The starting design is a nanobody that sits with all three CDRs against the putative monooxygenase ydhR, covering a patch formed by two helices and their neighboring loops.

Target sequence: MPVLLQVDFKSEGPFGQEMSEAYADLAKSINGEPGFLWKIWTENEETQEAGGIYLFDTRQHAEDYLTMHTARLESFGITGIRGRIFDVNGPLTEMTSGPVK

Starting nanobody: QVQLVETGGGLVQPGGSLRLSCTASGFRVRFWVMNWVRQAPGKGLEWLSGIQPFNGDTSYADSVKGRFTISRDNAKNTLYLQMNSLQPDDTAVYFCARSAGFFSPFDLESIKYWGQGTQVTVSS

Computed backbone of the complex, before any changes:
Amino acid sequence: MPVLLQVDFKSEGPFGQEMSEAYADLAKSINGEPGFLWKIWTENEETQEAGGIYLFDTRQHAEDYLTMHTARLESFGITGIRGRIFDVNGPLTEMTSGPVK
Amino acid sequence: QVQLVETGGGLVQPGGSLRLSCTASGFRVRFWVMNWVRQAPGKGLEWLSGIQPFNGDTSYADSVKGRFTISRDNAKNTLYLQMNSLQPDDTAVYFCARSAGFFSPFDLESIKYWGQGTQVTVSS
Repeated sequence: MPVLLQVDFKSEGPFGQEMSEAYADLAKSINGEPGFLWKIWTENEETQEAGGIYLFDTRQHAEDYLTMHTARLESFGITGIRGRIFDVNGPLTEMTSGPVK
Repeated sequence: QVQLVETGGGLVQPGGSLRLSCTASGFRVRFWVMNWVRQAPGKGLEWLSGIQPFNGDTSYADSVKGRFTISRDNAKNTLYLQMNSLQPDDTAVYFCARSAGFFSPFDLESIKYWGQGTQVTVSS
């Protein structure tokens, strides 16, 4: 059963088109991470936050990614990083047409 | 449109100092890995220094460590290179450069945008 990883952090930017450009190489590279299925990239300029919602095939792969990515963000001085891993309720998610693959 | 314009080059005597400036437009320097690179006459490109987005952590090539200082002014969207104790072998065209993304490493292969360069000549 896949797991969902939610990451968000305080970010003064970039947002919008500049965010798309600045993170494009990262976005391409994440497709090669162990167990990675998909990611929705999130941003909120009003609250000064950025992050993502990820689907991974196993909890271990999600945990490994969260550990590495948190360290990477911290190395740039980013703070307030929140990362949480959830199991997906398959039956309810399917009833609401949520992506589980 | 990404643009980088270097200024501050010129002729200086050995032991002298210069401060190069690079005014950026089309992006905000605070969010990108920014670099200084030089090309001496008849030589290849040499990466000199870089500064990370946000925290501003810096790195230097061994050839310039202790003599050159990279910095930025986010309000003016400008990158600087303070060059001290200049010697004749520092003679080169100096380029301001932006890497491809936020997480780019400090190397030449990651650089995507270049300024036109400014000439620095160290001669008595």

Every structure and binding outcome described here is a computational prediction, not a measurement. Residues are numbered sequentially along each chain, without an antibody numbering scheme.

From CDR3, F102 and F103 reach into a largely hydrophobic surface around the target's Y23, L26 and F76, while R98 pairs with target E21. CDR1 lies across the target's acidic E12 and E18 and the nearby G13 and P14. CDR2 meets target S75 and F76 at the end of a helix.

The first mutant, Q52E, puts a charge on a CDR2 glutamine that rests against target F76. Predicted affinity falls sharply, and the nanobody can no longer be placed reliably. A carboxylate may be costly to desolvate beside an aromatic ring, at least in this version of the loop, but there is no dependable structure to check that against.

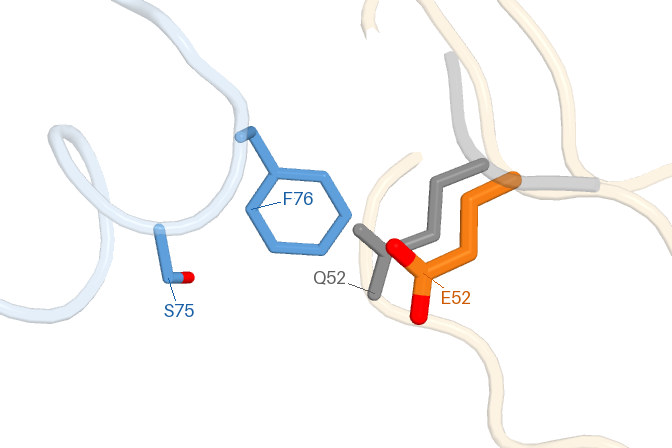
Q52E beside target S75 and F76, with the old side chain in gray, the new one in orange and target residues in blue. Only one of the repeated predictions is pictured each time, with dashes for its possible hydrogen bonds; the text follows the consensus of the predictions, so the two can differ.

G101R, F102D and F103N together make the tip of CDR3 polar. G101 only grazes target A22, but F102 lies against A22, Y23, F76 and I78, and F103 against Y23, L26, R72, L73 and F76. The mutant ranks far worse, with no trustworthy binding mode. Losing the aromatic rings is the likeliest cause, although replacing the flexible glycine could also contribute.

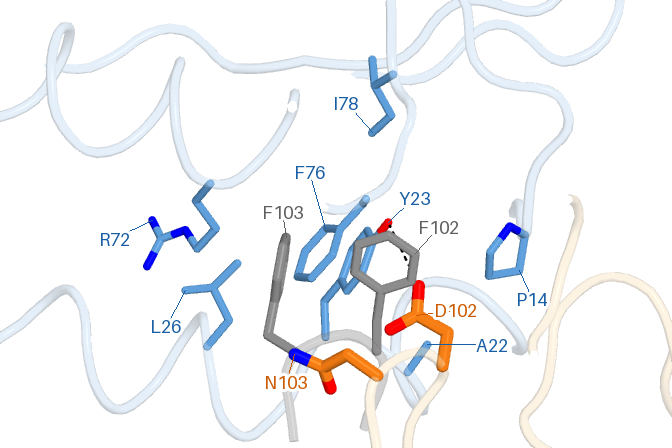
F102D and F103N among target residues including Y23, L26 and F76.

In CDR1, R28Q replaces an arginine that holds target E18 through a salt bridge and a backbone hydrogen bond. Predicted affinity is essentially unchanged, and the parent sequence stays as it is. Glutamine keeps the backbone bond, which suggests that the salt bridge adds little.

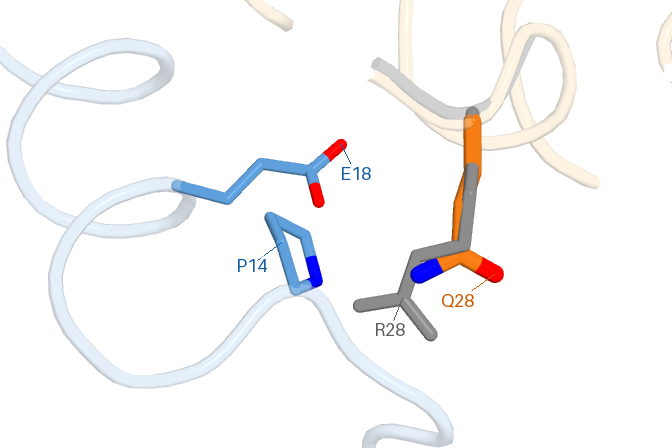
R28Q near target P14 and E18.

The next mutant combines R28N, at that same E18 contact, with N55L and D57E. N55 hydrogen-bonds to the backbone of target S75 and F76 and leans on F76, while D57 just brushes S75. This combination is predicted to bind more weakly. N28 still hydrogen-bonds to E18, but L55 touches only target G77, and E57 finds no lasting partner. The lost bonds at position 55 are a plausible cause, though they are not tested separately here.

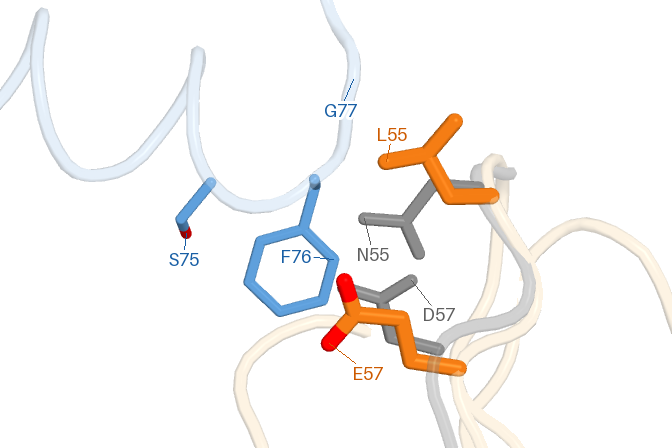
N55L and D57E beside target S75, F76 and G77.

R98L removes the CDR3 arginine that forms a salt bridge with target E21. The substitution is predicted to destabilize the complex severely, leaving no well-defined arrangement. Leucine cannot complement this acidic stretch of helix, and it may also support the base of CDR3 less well.

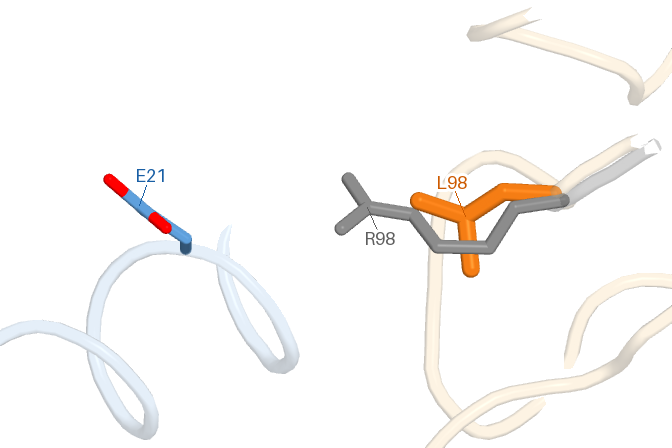
R98L opposite target E21.

A100S adds a hydroxyl to a CDR3 alanine that scarcely reaches target E21 and D25. Predicted affinity rises, and this mutant becomes the parent sequence. S100 hydrogen-bonds to D25, probably gaining a polar contact at little cost in bulk. Elsewhere, binder F31 settles against target E18, while the hydrogen bonds from R28 and W32 to E18 and from N55 to target F76 drop out.

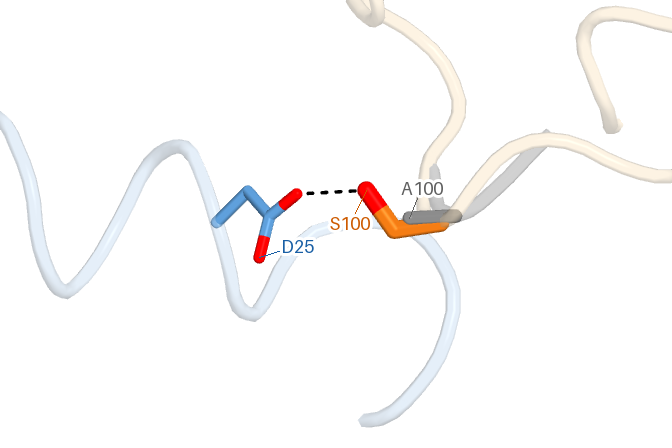
A100S beside target D25.

W32N exchanges the CDR1 tryptophan lying over target E21 and A22 for a small amide. The mutant is predicted to bind far more weakly, and its position on the target becomes uncertain. Asparagine presumably cannot supply the broad face with which the indole covers the helix.

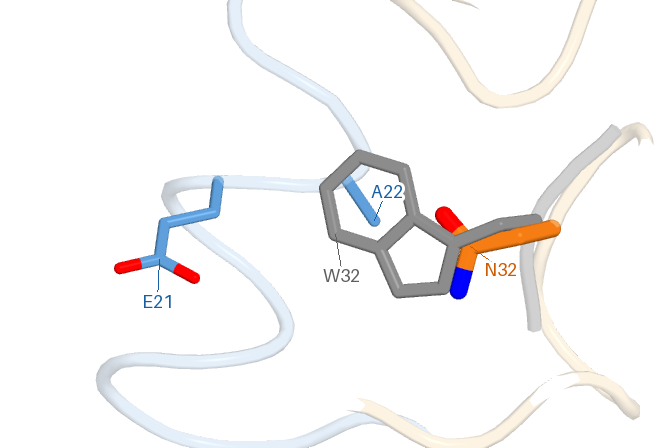
W32N next to target E21 and A22.

R28H, Q52Y and N55L alter the salt bridge to target E18, the contact with F76, and the asparagine's hold on S75 and F76, respectively. Together they rank far worse than the parent sequence. H28 hydrogen-bonds to E18, Y52 makes no persistent contact, and L55 lies against target F76 and G77 without bonding to S75. Disturbing CDR2 may be responsible, but no single substitution can be blamed.

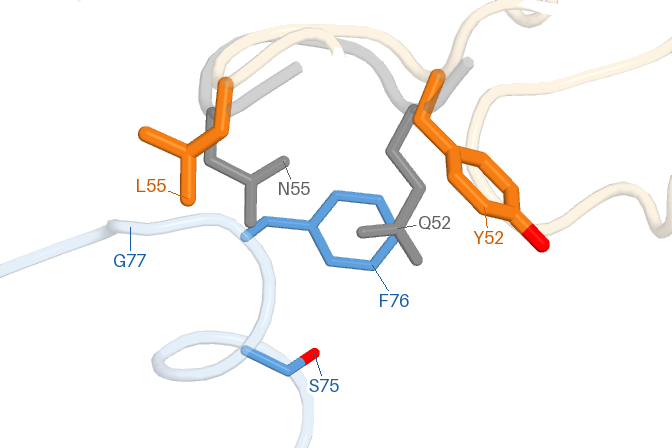
N55L and Q52Y near target S75, F76 and G77.

F102Y adds a hydroxyl to the ring nestled against target A22, Y23 and F76. It ranks about level with the parent sequence and is not carried forward. Tyrosine preserves those contacts and the backbone hydrogen bond to A22, and also reaches target P14. The site appears to accept either ring.

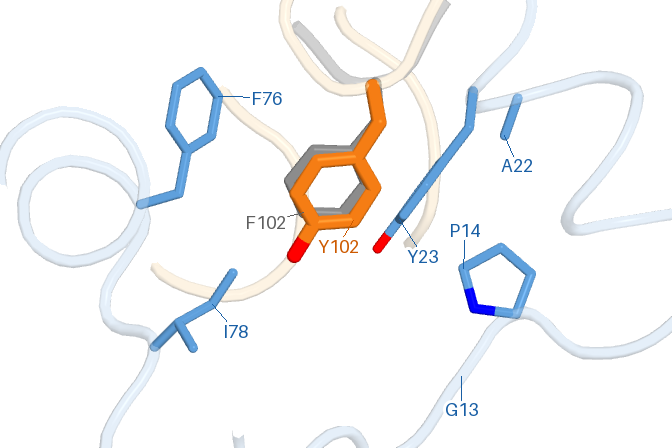
F102Y among target residues including P14, A22, Y23 and F76.

With N55R, a long cationic side chain replaces the asparagine that bonds to the backbone of target S75 and touches F76. Predicted affinity drops steeply. Arginine hydrogen-bonds to the backbone of target E74 and S75 and rests on S75, but it leaves F76. A compact residue may simply fit this helix end better, whatever bonds a longer one can form.

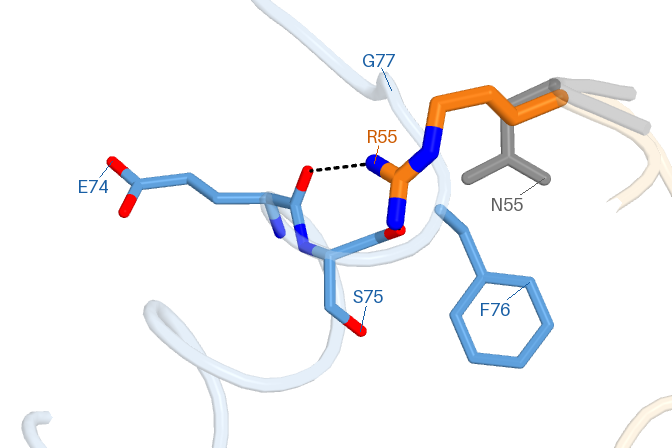
N55R alongside target E74, S75, F76 and G77.

S104N changes a CDR3 serine that has no consistent contact with the target. This is expected to reduce affinity greatly, even though asparagine gains a hydrogen bond to target D25. The contacts do not explain the loss; strain in the loop or competition with binder S100 for D25 are only possibilities.

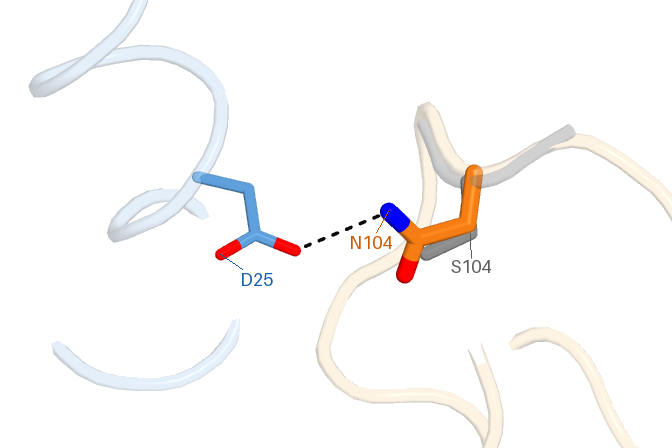
S104N near target D25.

Back in CDR2, Q52V puts a short, branched side chain in place of the glutamine against target F76. The mutant ranks worse. Valine still touches F76, so the contacts offer no clear reason, but extra hydrophobicity alone does not seem to help here.

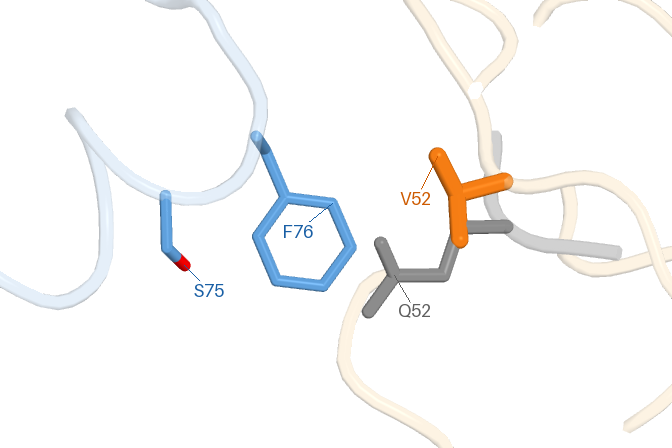
Q52V beside target S75 and F76.

W32F, P53G and F103D span all three CDRs. In the parent sequence, W32 covers target E21 and A22, P53 meets F76, and F103 lies among Y23, L26, R72, L73 and F76. The set is predicted to destabilize the complex. F32 still covers its helix, but G53 hardly reaches F76, and D103 retains F76 alone. Lost hydrophobic packing is a reasonable explanation, perhaps compounded by a looser CDR2.

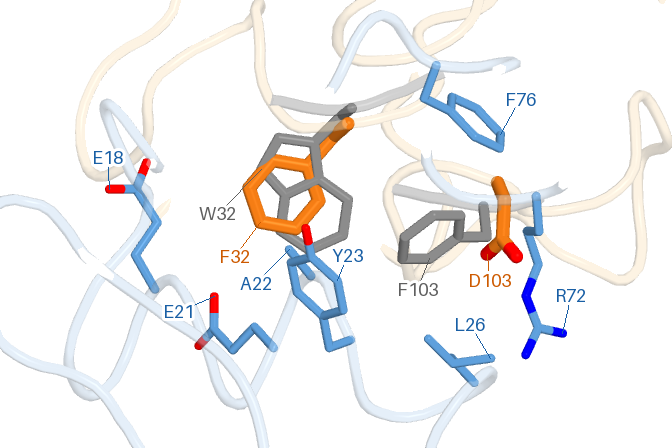
F103D and W32F with target residues including E21, A22, Y23, L26 and F76.

R28Y swaps the arginine paired with target E18 for an aromatic residue. Predicted affinity falls. Tyrosine makes only a backbone hydrogen bond to E18. Since glutamine does the same without penalty in the starting design, the bulky ring is a likelier problem than the missing charge.

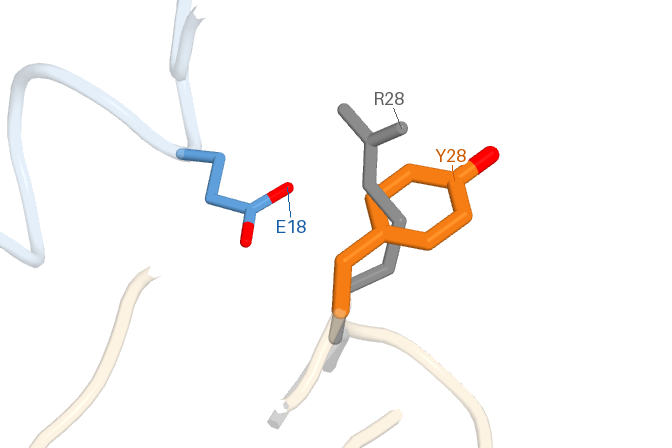
R28Y next to target E18.

F31Q replaces the CDR1 ring that lies across target G13, P14 and E18. The result is predicted to bind much more weakly. Glutamine stays on G13 and P14 and hydrogen-bonds to the backbone of target E12. Salt bridges shift from E18 to E21 on the target, and binder F102 and F103 lose touch with A22 and L73, respectively. A flat ring probably suits the glycine-proline surface better and may help seat the whole nanobody.

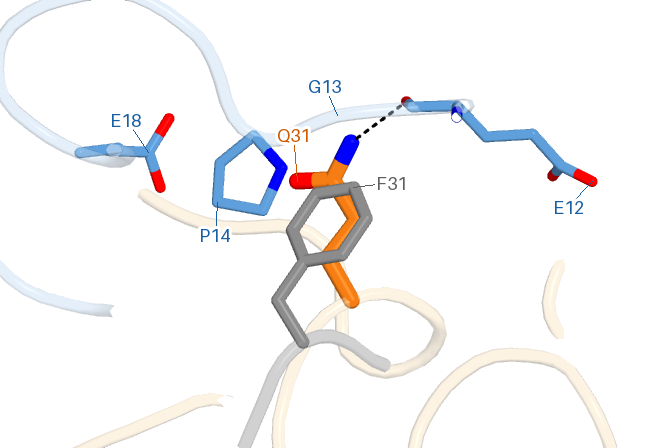
F31Q against target E12, G13, P14 and E18.

R30K keeps the positive charge of the CDR1 residue that forms a salt bridge with target E12. It ranks worse. Lysine preserves the bridge, although binder F31 slips off target E18 and F103 off L73. The reach and shape of the guanidinium group may therefore matter beyond its charge.

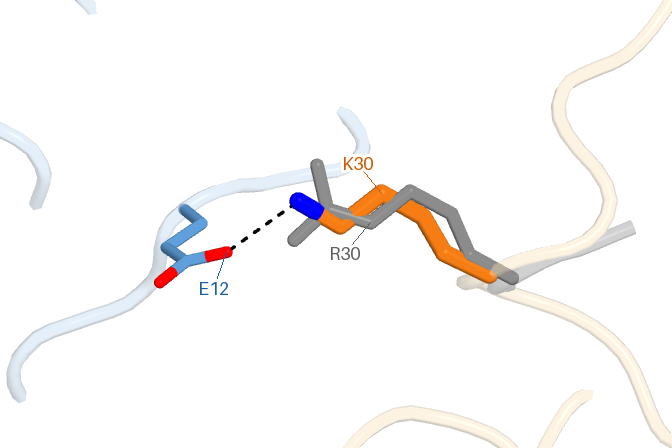
R30K opposite target E12.

Another mutant joins F31N, Q52Y and F103L, changing the ring on target G13, P14 and E18, the glutamine on F76, and the ring between the helices. Predicted affinity falls a long way. N31 keeps its neighbors and hydrogen-bonds to E18, and Y52 touches F76, but binder P53 and N55 lose their contacts. L103 moves toward target D25, keeping L26 and R72 while giving up Y23, L73 and F76. Poorer packing around F76 may account for much of the combined effect.

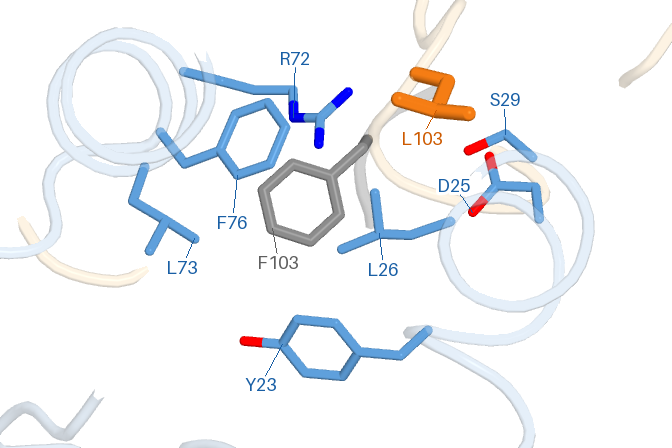
F103L among target residues including Y23, D25, L26, R72 and F76.

R28T, Q52E and F54G change the arginine paired with target E18, the glutamine on F76, and a CDR2 phenylalanine that only skims G13, F76 and I78. This mutant is predicted to bind more tightly, and all three substitutions enter the parent sequence. T28 hydrogen-bonds to E18 through both backbone and side chain, and binder W32 regains its bond to E18. E52 rests on F76, which G54 only grazes, while N55 trades its S75 bond and F76 packing for a backbone bond with F76.

Q52E alone ranks far worse in the starting design, so its context evidently matters. Glycine may let CDR2 relax around the glutamate, but the contributions cannot be separated, and S100 is now present too.

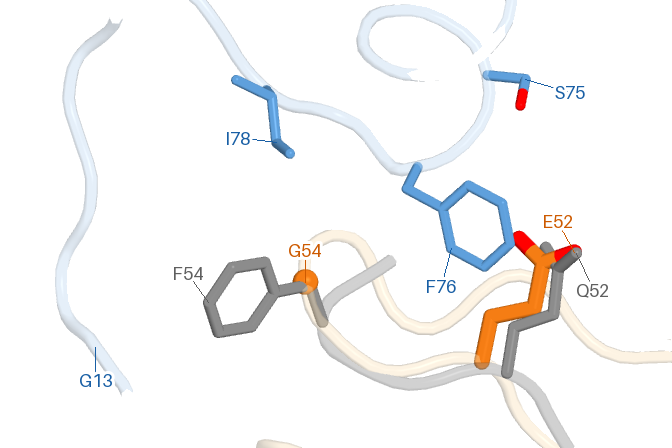
Q52E and F54G near target G13, S75, F76 and I78.

F31W, F102L and F103I enlarge the ring on target E12, G13 and P14 and put aliphatic side chains in place of the CDR3 rings around Y23 and F76. The mutant ranks far worse and has no reliable placement on the target. Hydrophobicity without the matching shape seems insufficient, though the fault could lie in either loop.

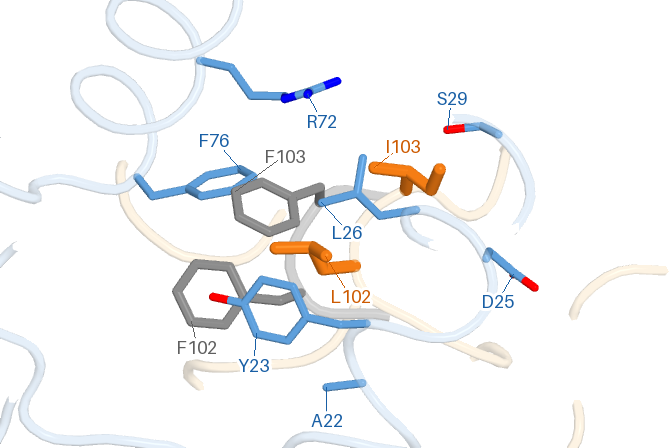
F102L and F103I with target residues including A22, Y23, L26 and F76.

The best design overall carries R28T, Q52E, F54G and A100S. It ranks far better than the starting nanobody, and its interface is modelled with moderate confidence.

Final nanobody: QVQLVETGGGLVQPGGSLRLSCTASGFTVRFWVMNWVRQAPGKGLEWLSGIEPGNGDTSYADSVKGRFTISRDNAKNTLYLQMNSLQPDDTAVYFCARSSGFFSPFDLESIKYWGQGTQVTVSS

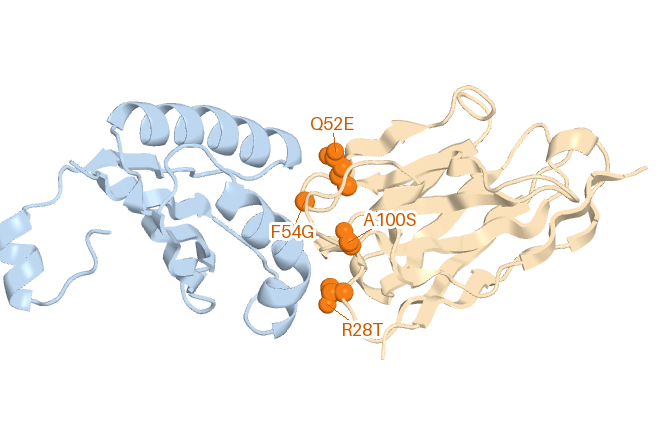
The final complex, with the target in pale blue, the binder in pale orange and the side chains that differ from the start as orange spheres.

Against this face of ydhR, the predictions favor an interface built on aromatic residues. Binder F102 and F103 cover the surface around target Y23 and F76, with tyrosine tolerated at 102, while F31 lies on the glycine-proline loop and W32 on the adjoining helix. Around them, the target's acidic residues are best served by arginine at binder position 30 for E12, serine at 100 for D25, and a polar residue at 28, not necessarily charged, for E18. Arginine is preferred to leucine at 98, although its salt bridge is absent from the final model. In CDR2, the favored arrangement keeps P53 and N55, with glutamate at 52 supported only in the company of the other final substitutions.

The predictions argue against trading the core rings for polar or aliphatic side chains, and against tyrosine at 28, valine at 52, arginine at 55 or asparagine at 104. An added hydrogen bond is a poor guide on its own, since several mutants gain one and are still predicted to bind more weakly.